# Substitutions in a nanobody against a Lactococcus prophage protein

The target is a prophage protein from Lactococcus.

Target sequence: MDYTEFRKYVEENTRAQGKFLEKATVYLLDKNASRKLAAKWPDSRIEKEANKMWDMNISGAFTNVAEGIKNAENKPRFHNHEEQVSYWINFMNEYEFLENFTDGIDDMEFE

Starting nanobody, numbered sequentially: EVQLVESGGGLVKPGGSLRLSCAASGFTLEPILDAWFRQAPGKEREFVSKITRNGSTEYADSVKGRFTISRDNAKNSLYLQMNSLRAEDTAVYYCARITLEEGKVKIIWGQGTLVTVSS

Backbone model:
């Protein structure tokens, strides 16, 4: 799996993106409410920052899975891209990655 | 495309009740959260309450036990039941909808409705 495929797979097969963006956007709105009038962010910046936070989070998740697969023992030879994708999905299922990643959002604290 | 319109504000005595409504008109894409904020005269806008897509609710400490957020998805409407009102609840109340549009978050605000709590 490349990053684009991994990101699409997570976004389409879990509620992680919506759950994360819900939490991140409220955090940013609350933080913005504490800013002085001259330092207030427009809504478009709040939106952009929330999406960047998700981009960073999903990118980190990709790196973790990719590193786990790179270091996996008894990895088979892949004859084509579809076999590699299937291996990634099975690897994630074995370690309950999608469930743990999605549930872990509940415990996140932003700065 | 989506517009939020608040209603139900007014003048009420301390200890009284009001029910705010927020009607969403137009097309709504993938709503993830609805919320109420308020802004008192001379103060910054502050969080009041939120309700998530799956119905989970949260409240600011200052309103817990007195305010109740609810949503009617069939009517595309958000509500705030305000009980045991105090003078410090005087503010313009805004509804907000947070949506996911093509994988990007968007924030939509209403125009506000005034609540005055006074003797």
């Amino acid at each position: 799996m490349d990053y684009t495929e991994f990101r699409k797979y997570v976004e389409e097969n879990t509620r992680a993106q919506g759950k994360f963006l819900e939490k991140a956007t409220v955090y940013l709105l609350d933080k913005n409410a504490s800013r002085k009038l001259a330092a207030k962010w427009p809504d478009s910046r709040i939106e952009k920052e929330a999406n960047k936070m998700w981009d960073m989070n999903i990118s980190g998740a990709f790196t973790n899975v990719a590193e786990g697969i790179k270091n996996a023992e008894n990895k088979p030879r892949f004859h084509n891209h579809e076999e590699q994708v299937s291996y990634w999905i099975n690897f994630m299922n074995e370690y309950e990655f999608l469930e743990n990643f999605t549930d872990g959002i509940d415990d996140m604290e932003f700065e | 495309e989506v517009q939020l319109v608040e209603s139900g504000g007014g003048l009420v005595k301390p200890g009284g009740s009001l029910r705010l409504s927020c009607a969403a008109s137009g097309f709504t894409l993938e709503p993830i959260l609805d919320a109420w904020f308020r802004q008192a005269p001379g103060k910054e806008r502050e969080f009041v309450s939120k309700i998530t897509r799956n119905g989970s609710t949260e409240y600011a400490d200052s309103v817990k036990g007195r305010f109740t957020i609810s949503r009617d998805n069939a009517k595309n409407s958000l509500y705030l039941q305000m009980n045991s009102l105090r003078a410090e609840d005087t503010a313009v109340y805004y509804c907000a909808r947070i949506t996911l549009e093509e994988g990007k978050v968007k924030i939509i605000w209403g125009q506000g409705t005034l609540v005055t709590v006074s003797s």

All structures and effects here come from computing and comparing models of the complex, not from measurement.

## Mutant 1

In the nanobody's CDR3 loop, changing isoleucine 98 to tyrosine and lysine 104 to glutamate ranks far worse than the start. Ile98 originally rests against target Thr25, and Lys104 against target Asn51. The mutant cannot be placed reliably on the target, and neither substitution can be singled out. The start remains the current lead.

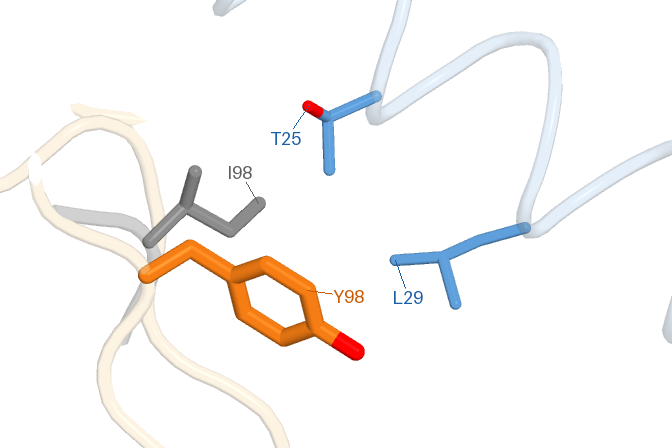
Isoleucine 98 to tyrosine near target Thr25 and Leu29, with the old side chain gray, the new one orange and target residues blue. Dashes in these pictures mark polar contacts in a single prediction; the text follows the consensus of the predictions, so the two can differ.

## Mutant 2

This mutant changes asparagine 54 to aspartate, glycine 103 to aspartate, lysine 104 to valine and valine 105 to threonine. Predicted affinity falls steeply. In the lead, the backbones of Gly103 and Val105 hydrogen bond to target Gln17 and Asn51, respectively. The substitutions may disturb this stretch, but no dependable complex emerges to show how.

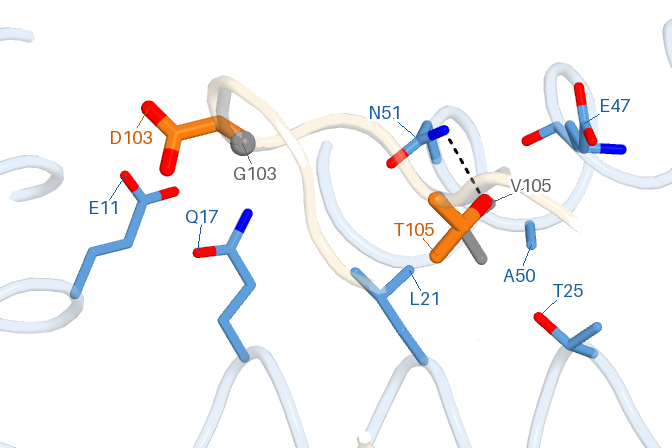
Valine 105 to threonine and glycine 103 to aspartate, near target Gln17, Glu47 and Asn51.

## Mutant 3

Leucine 100 to tyrosine with glycine 103 to histidine ranks far worse. Both original residues meet target Gln17, Leu100 by packing and Gly103 through its backbone. Two rings may be too bulky here, although the mutant's placement is too uncertain to tell.

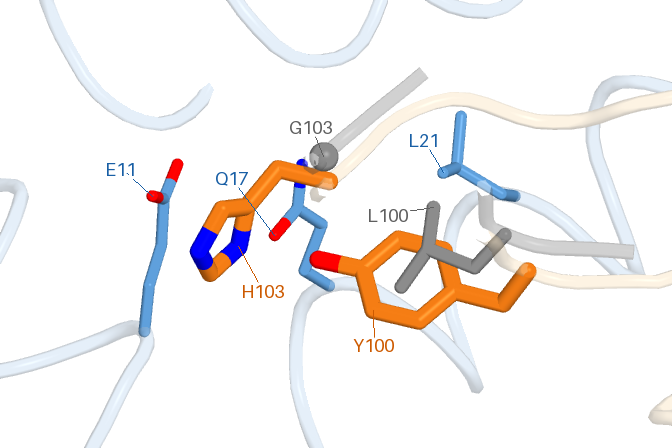
Leucine 100 to tyrosine and glycine 103 to histidine, near target Glu11, Gln17 and Leu21.

## Mutant 4

With isoleucine 98 to leucine alone, predicted affinity rises sharply. Both isomers lie against target Thr25, but nanobody Val105 now reaches target Leu21, while Ile32 and Thr52 lose their packing against target Leu21 and Glu22. Leucine branches farther from the backbone, which may let CDR3 settle more comfortably against the target helix. This mutant becomes the current lead.

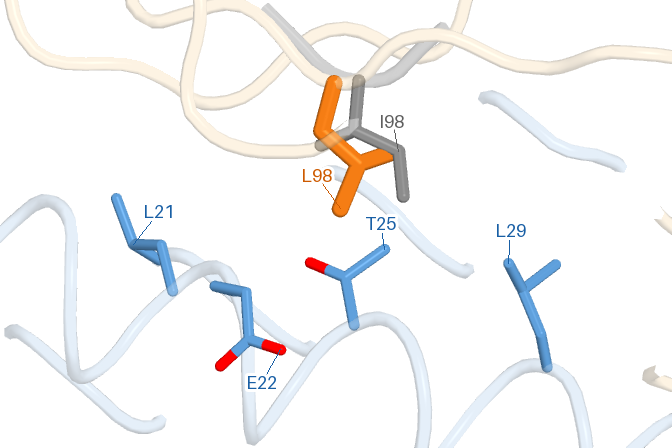
Isoleucine 98 to leucine among target Leu21, Glu22, Thr25 and Leu29.

## Mutant 5

Threonine 52 to serine, in CDR2, leaves the ranking about the same. Thr52 only grazes target Glu22, whereas serine hydrogen bonds to it. The new bond may do little more than replace one with water. The lead is unchanged.

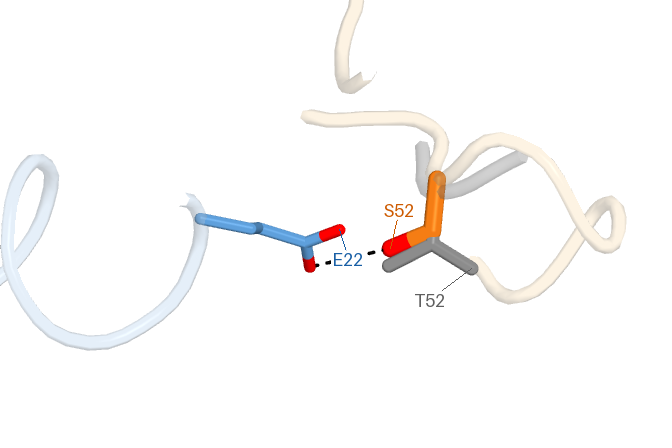
Threonine 52 to serine beside target Glu22.

## Mutant 6

Pairing leucine 29 to threonine with threonine 52 to serine ranks better. Ser52 again hydrogen bonds to target Glu22, while nanobody position 29, in CDR1, has no lasting target contact before or after. Since serine alone is neutral, the gain seems to need Thr29, alone or in combination, but the contacts do not explain it. Both substitutions enter the current lead.

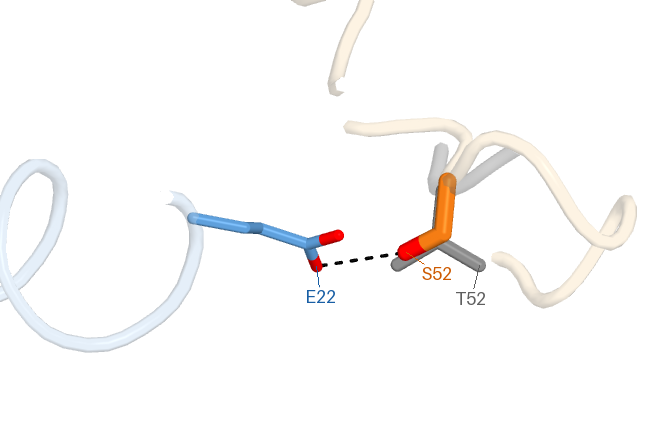
Threonine 52 to serine, shown with target Glu22.

## Mutant 7

Changing isoleucine 32 to phenylalanine and lysine 106 to histidine makes predicted affinity fall sharply. Ile32 touches target Gly18 and Glu22, but phenylalanine keeps only Gly18. Histidine, shorter and mostly uncharged, gives up the salt bridge from Lys106 to target Glu47. Either loss could matter, and added packing against target Leu29 and Lys40 does not compensate.

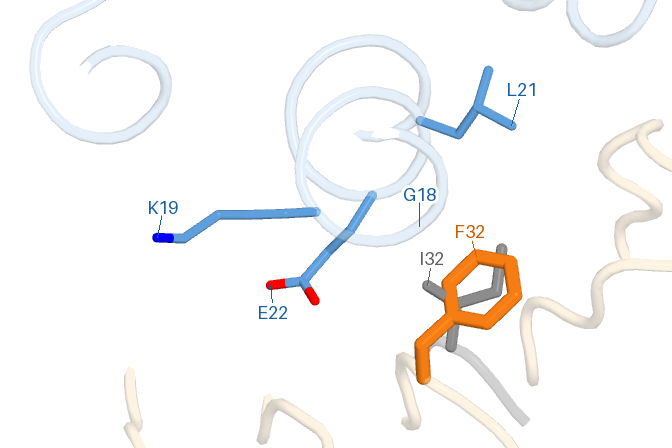
Isoleucine 32 to phenylalanine near target Gly18, Lys19, Leu21 and Glu22.

## Mutant 8

Valine 105 to asparagine ranks far worse. Asparagine still lies against target Leu21 and Glu47, but trades the backbone hydrogen bond to target Asn51 for a bond to the backbone of Glu47. Nanobody Gly103 and Lys104 also let go of target Gln17 and Asn51. Despite new contacts elsewhere, a polar amide beside Leu21 appears to unsettle this part of CDR3.

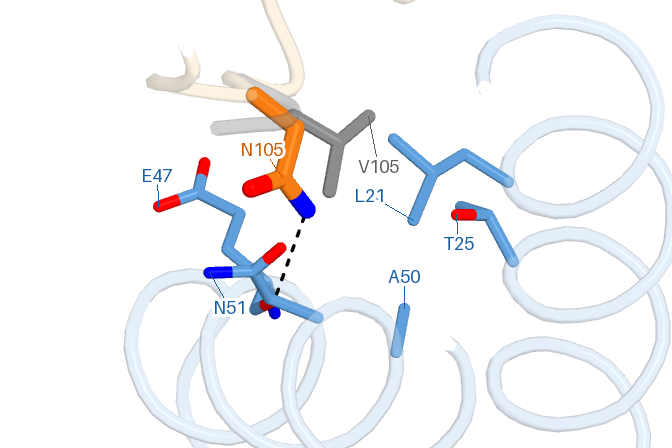
Valine 105 to asparagine near target Leu21, Glu47 and Asn51.

## Mutant 9

Lysine 104 to serine and isoleucine 107 to histidine together bring a large fall in predicted affinity. In the lead, Lys104 touches target Asn51, and Ile107 nestles among target Thr25, Ile46 and Glu47. A polar ring may suit that niche poorly, but the mutant yields no trustworthy complex and the two effects cannot be separated.

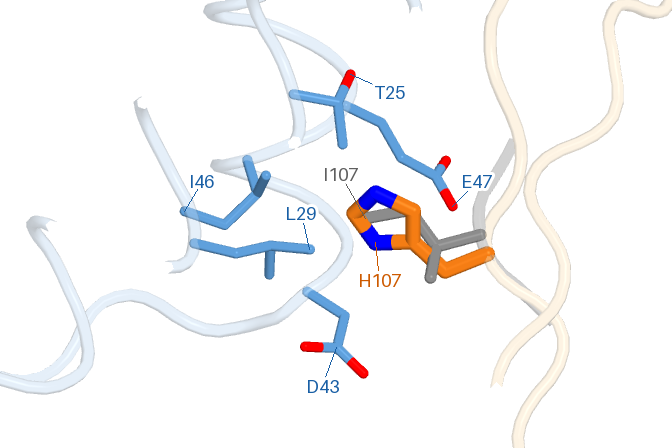
Isoleucine 107 to histidine near target Thr25, Ile46 and Glu47.

## Mutant 10

On its own, leucine 98 to histidine ranks far worse. Leu98 sits against target Thr25, and with histidine there the model finds no convincing arrangement. Taken with the isoleucine and tyrosine variants, this suggests that the site favors both leucine's nonpolar character and its shape.

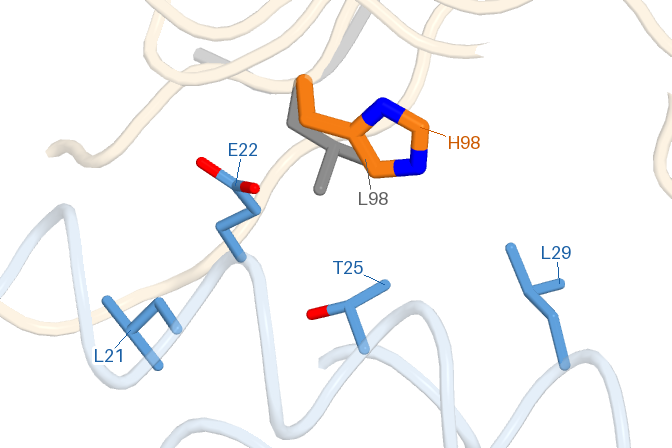
Leucine 98 to histidine, overlaid on the lead's pose near target Leu21, Glu22, Thr25 and Leu29.

## Mutant 11

After leucine 100 to methionine, predicted affinity holds roughly steady. Methionine keeps the contact with target Gln17 and extends to target Leu21, while nanobody Glu30 gains a salt bridge to target Arg15. A flexible nonpolar replacement seems tolerated, but the extra contacts bring no clear advantage, and Leu100 stays.

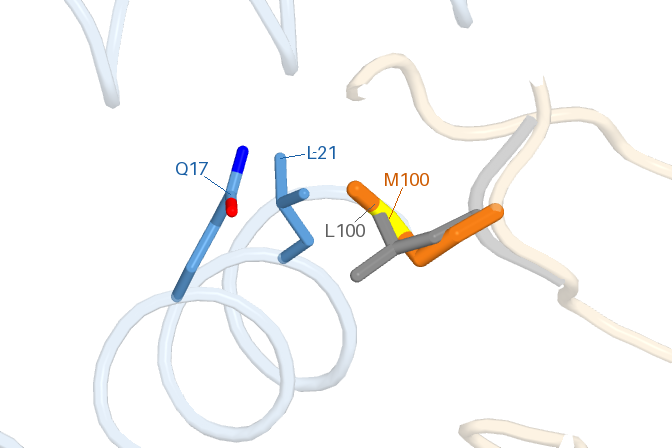
Leucine 100 to methionine beside target Gln17 and Leu21.

## Mutant 12

Serine 52 to aspartate ranks worse. A hydroxyl that hydrogen bonds to target Glu22 gives way to a negative charge close to that same acidic side chain. Repulsion between the two carboxylates is the likely cost.

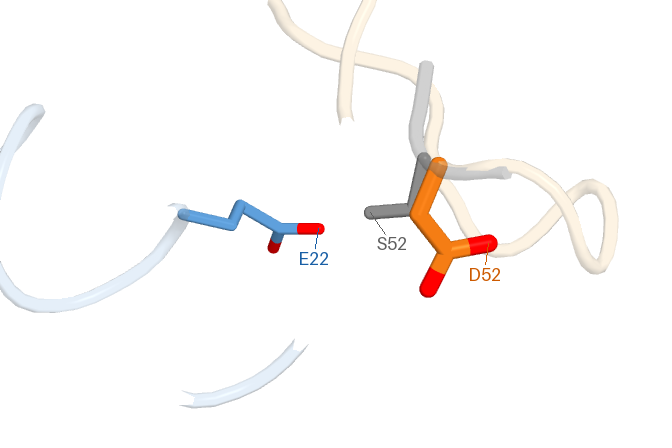
Serine 52 to aspartate beside target Glu22.

## Mutant 13

Here the substitutions are serine 52 to arginine, leucine 98 to glycine, glycine 103 to aspartate and lysine 104 to glutamine. Predicted affinity falls a long way. Arg52 forms a salt bridge with target Glu22, and Gln104 hydrogen bonds to target Asn51. However, Gly98 has no side chain to cover target Thr25, and Asp103 brings negative charge near target Glu11. These costs plausibly outweigh the new polar contacts.

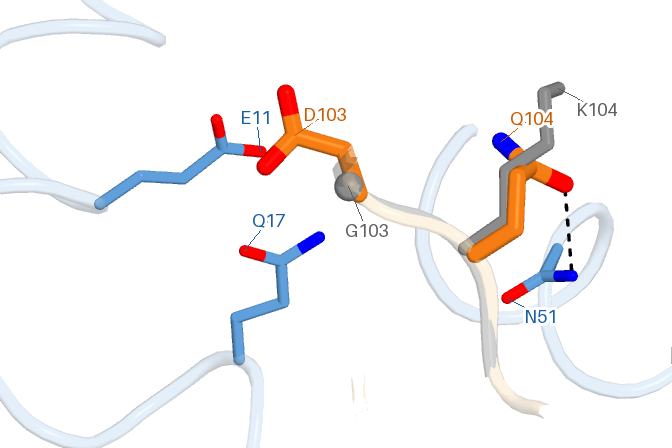
Glycine 103 to aspartate and lysine 104 to glutamine, near target Glu11, Gln17 and Asn51.

## Mutant 14

Combining serine 52 to lysine, leucine 100 to phenylalanine, glycine 103 to alanine and isoleucine 107 to leucine ranks far worse. All the replaced residues touch the target in the lead, at Glu22, Gln17 or the niche around Ile46. With no reliable model of the mutant complex, the cause remains open.

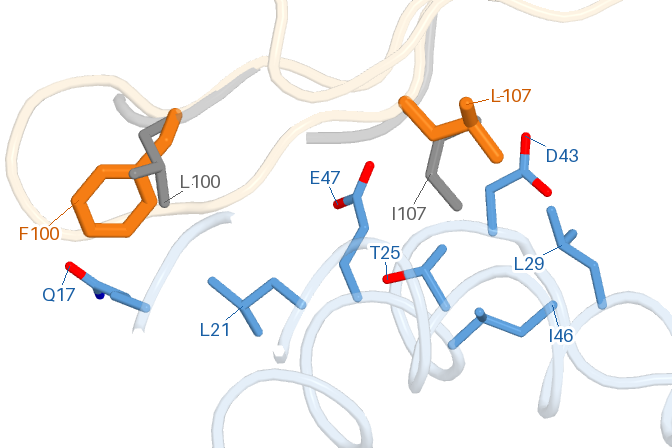
Isoleucine 107 to leucine and leucine 100 to phenylalanine, overlaid on the lead's pose near target Gln17, Thr25, Ile46 and Glu47.

## Mutant 15

Arginine 53 to aspartate makes little difference to the ranking. Arg53 in CDR2 sits near the similarly charged target Arg15, and aspartate turns that pairing into a salt bridge. Water may screen these charges enough to blunt the benefit. The substitution is not carried forward.

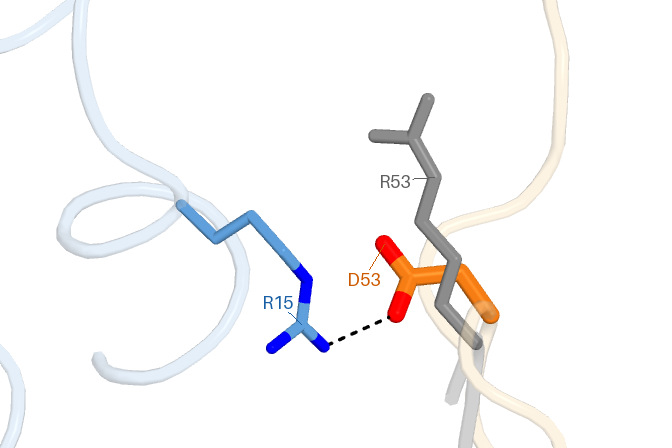
Arginine 53 to aspartate beside target Arg15.

## Mutant 16

With isoleucine 107 to tyrosine, predicted affinity falls steeply. Ile107 fits between target Thr25 on one helical stretch and Ile46 and Glu47 on another, and its backbone hydrogen bonds to Glu47. The mutant has no credible placement, perhaps because a large ring cannot fit that space.

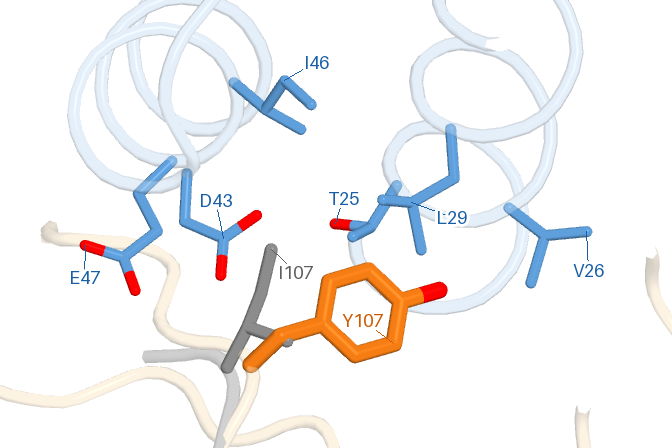
Isoleucine 107 to tyrosine, overlaid on the lead's pose near target Thr25, Leu29, Ile46 and Glu47.

## Mutant 17

This mutant changes leucine 33 to glycine, aspartate 34 to glutamate, arginine 53 to glutamine and lysine 104 to arginine. It ranks better and becomes the current lead. Neutral Gln53 hydrogen bonds to target Arg15, replacing a like-charge pairing, and Arg104 preserves the packing against target Asn51. Gly33 gives up most of the contact with target Glu22, and position 34 still makes no lasting contact.

Nanobody Ile32, Phe37 and Phe47 gain packing against target Leu21, Leu29 and Val26, respectively. Removing the Leu33 side chain may let the surfaces approach, but no single substitution can take the credit.

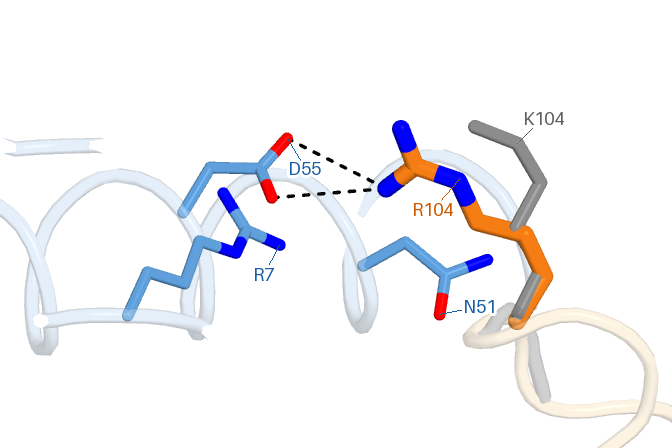
Lysine 104 to arginine near target Arg7, Asn51 and Asp55.

## Mutant 18

Changing lysine 50 to proline, leucine 100 to lysine, glycine 103 to serine and valine 105 to proline produces a large fall in predicted affinity. Pro50 loses lysine's salt bridge to target Glu22 and its packing against target Val26. Pro105, which lacks a backbone amide hydrogen, no longer bonds to target Asn51, and the salt bridge from Lys106 to target Glu47 also disappears. Hydrogen bonds from Lys100 and the Ser103 backbone to target Gln17 apparently cannot offset these losses.

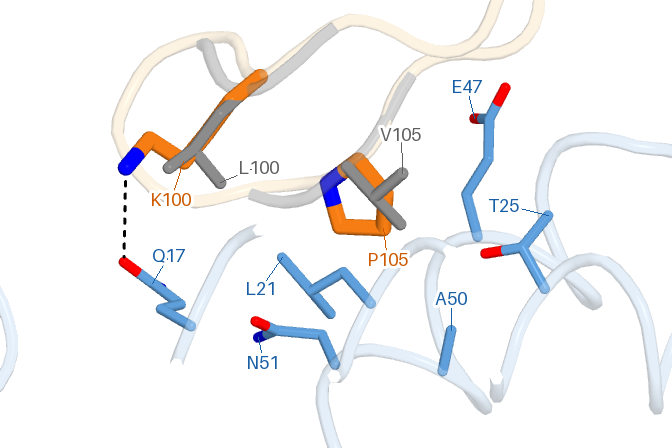
Valine 105 to proline and leucine 100 to lysine, near target Gln17, Leu21, Glu47 and Asn51.

## Mutant 19

In CDR1, isoleucine 32 to methionine with glycine 33 to tyrosine ranks far worse. Met32 keeps target Gly18 and Leu21 but loses Glu22, while Tyr33 settles against target Glu22 and Val26. In the framework, Phe37 parts from target Leu29, and Phe47 from target Val26 and Asp30. The tyrosine may hold the framework away, though its effect is not isolated.

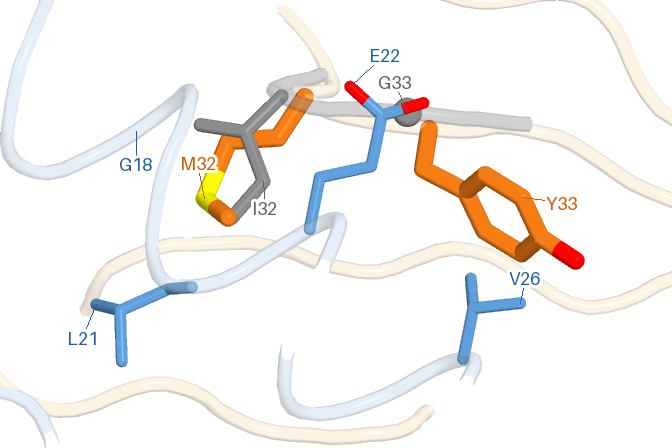
Isoleucine 32 to methionine and glycine 33 to tyrosine, near target Gly18, Leu21, Glu22 and Val26.

## What the predictions favor

The best design is mutant 17, which ranks far better than the start. It carries Leu98 from mutant 4, Thr29 and Ser52 from mutant 6, and its own Gly33, Glu34, Gln53 and Arg104.

Final sequence: EVQLVESGGGLVKPGGSLRLSCAASGFTTEPIGEAWFRQAPGKEREFVSKISQNGSTEYADSVKGRFTISRDNAKNSLYLQMNSLRAEDTAVYYCARLTLEEGRVKIIWGQGTLVTVSS

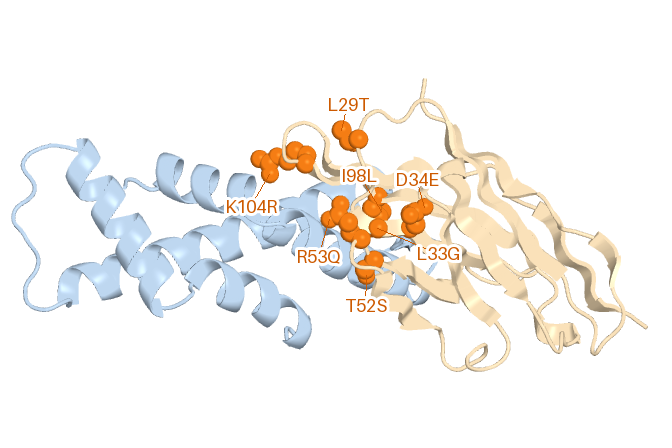
The final complex, with the target pale blue, the nanobody pale orange and side chains that differ from the start as orange spheres.

In this confidently modelled interface, CDR3 makes much of the contact. The predictions favor aliphatic side chains of particular shapes: Leu98 against target Thr25, Val105 against target Leu21 and Glu47, and Ile107 among target Thr25, Leu29 and Ile46. Position 100 accepts leucine or methionine. The backbones of Gly103, Val105 and Ile107 hydrogen bond to target Gln17, Asn51 and Glu47, and nanobody Ile32, Phe37, Phe47 and Trp109 extend the packing.

Around this core, the best design pairs Lys50 and Ser52 with target Glu22, Lys106 with target Glu47, Glu44 with target Lys40 and Gln53 with target Arg15, although an added polar bond alone need not raise predicted affinity.

The predictions argue most directly against histidine or isoleucine at nanobody position 98, asparagine at 105, tyrosine at 107 and aspartate at 52. Replacing Gly103 or Lys106, placing proline at 50 or 105, and putting rings at 32 or 33 also look unfavorable, though that evidence comes only from combined substitutions.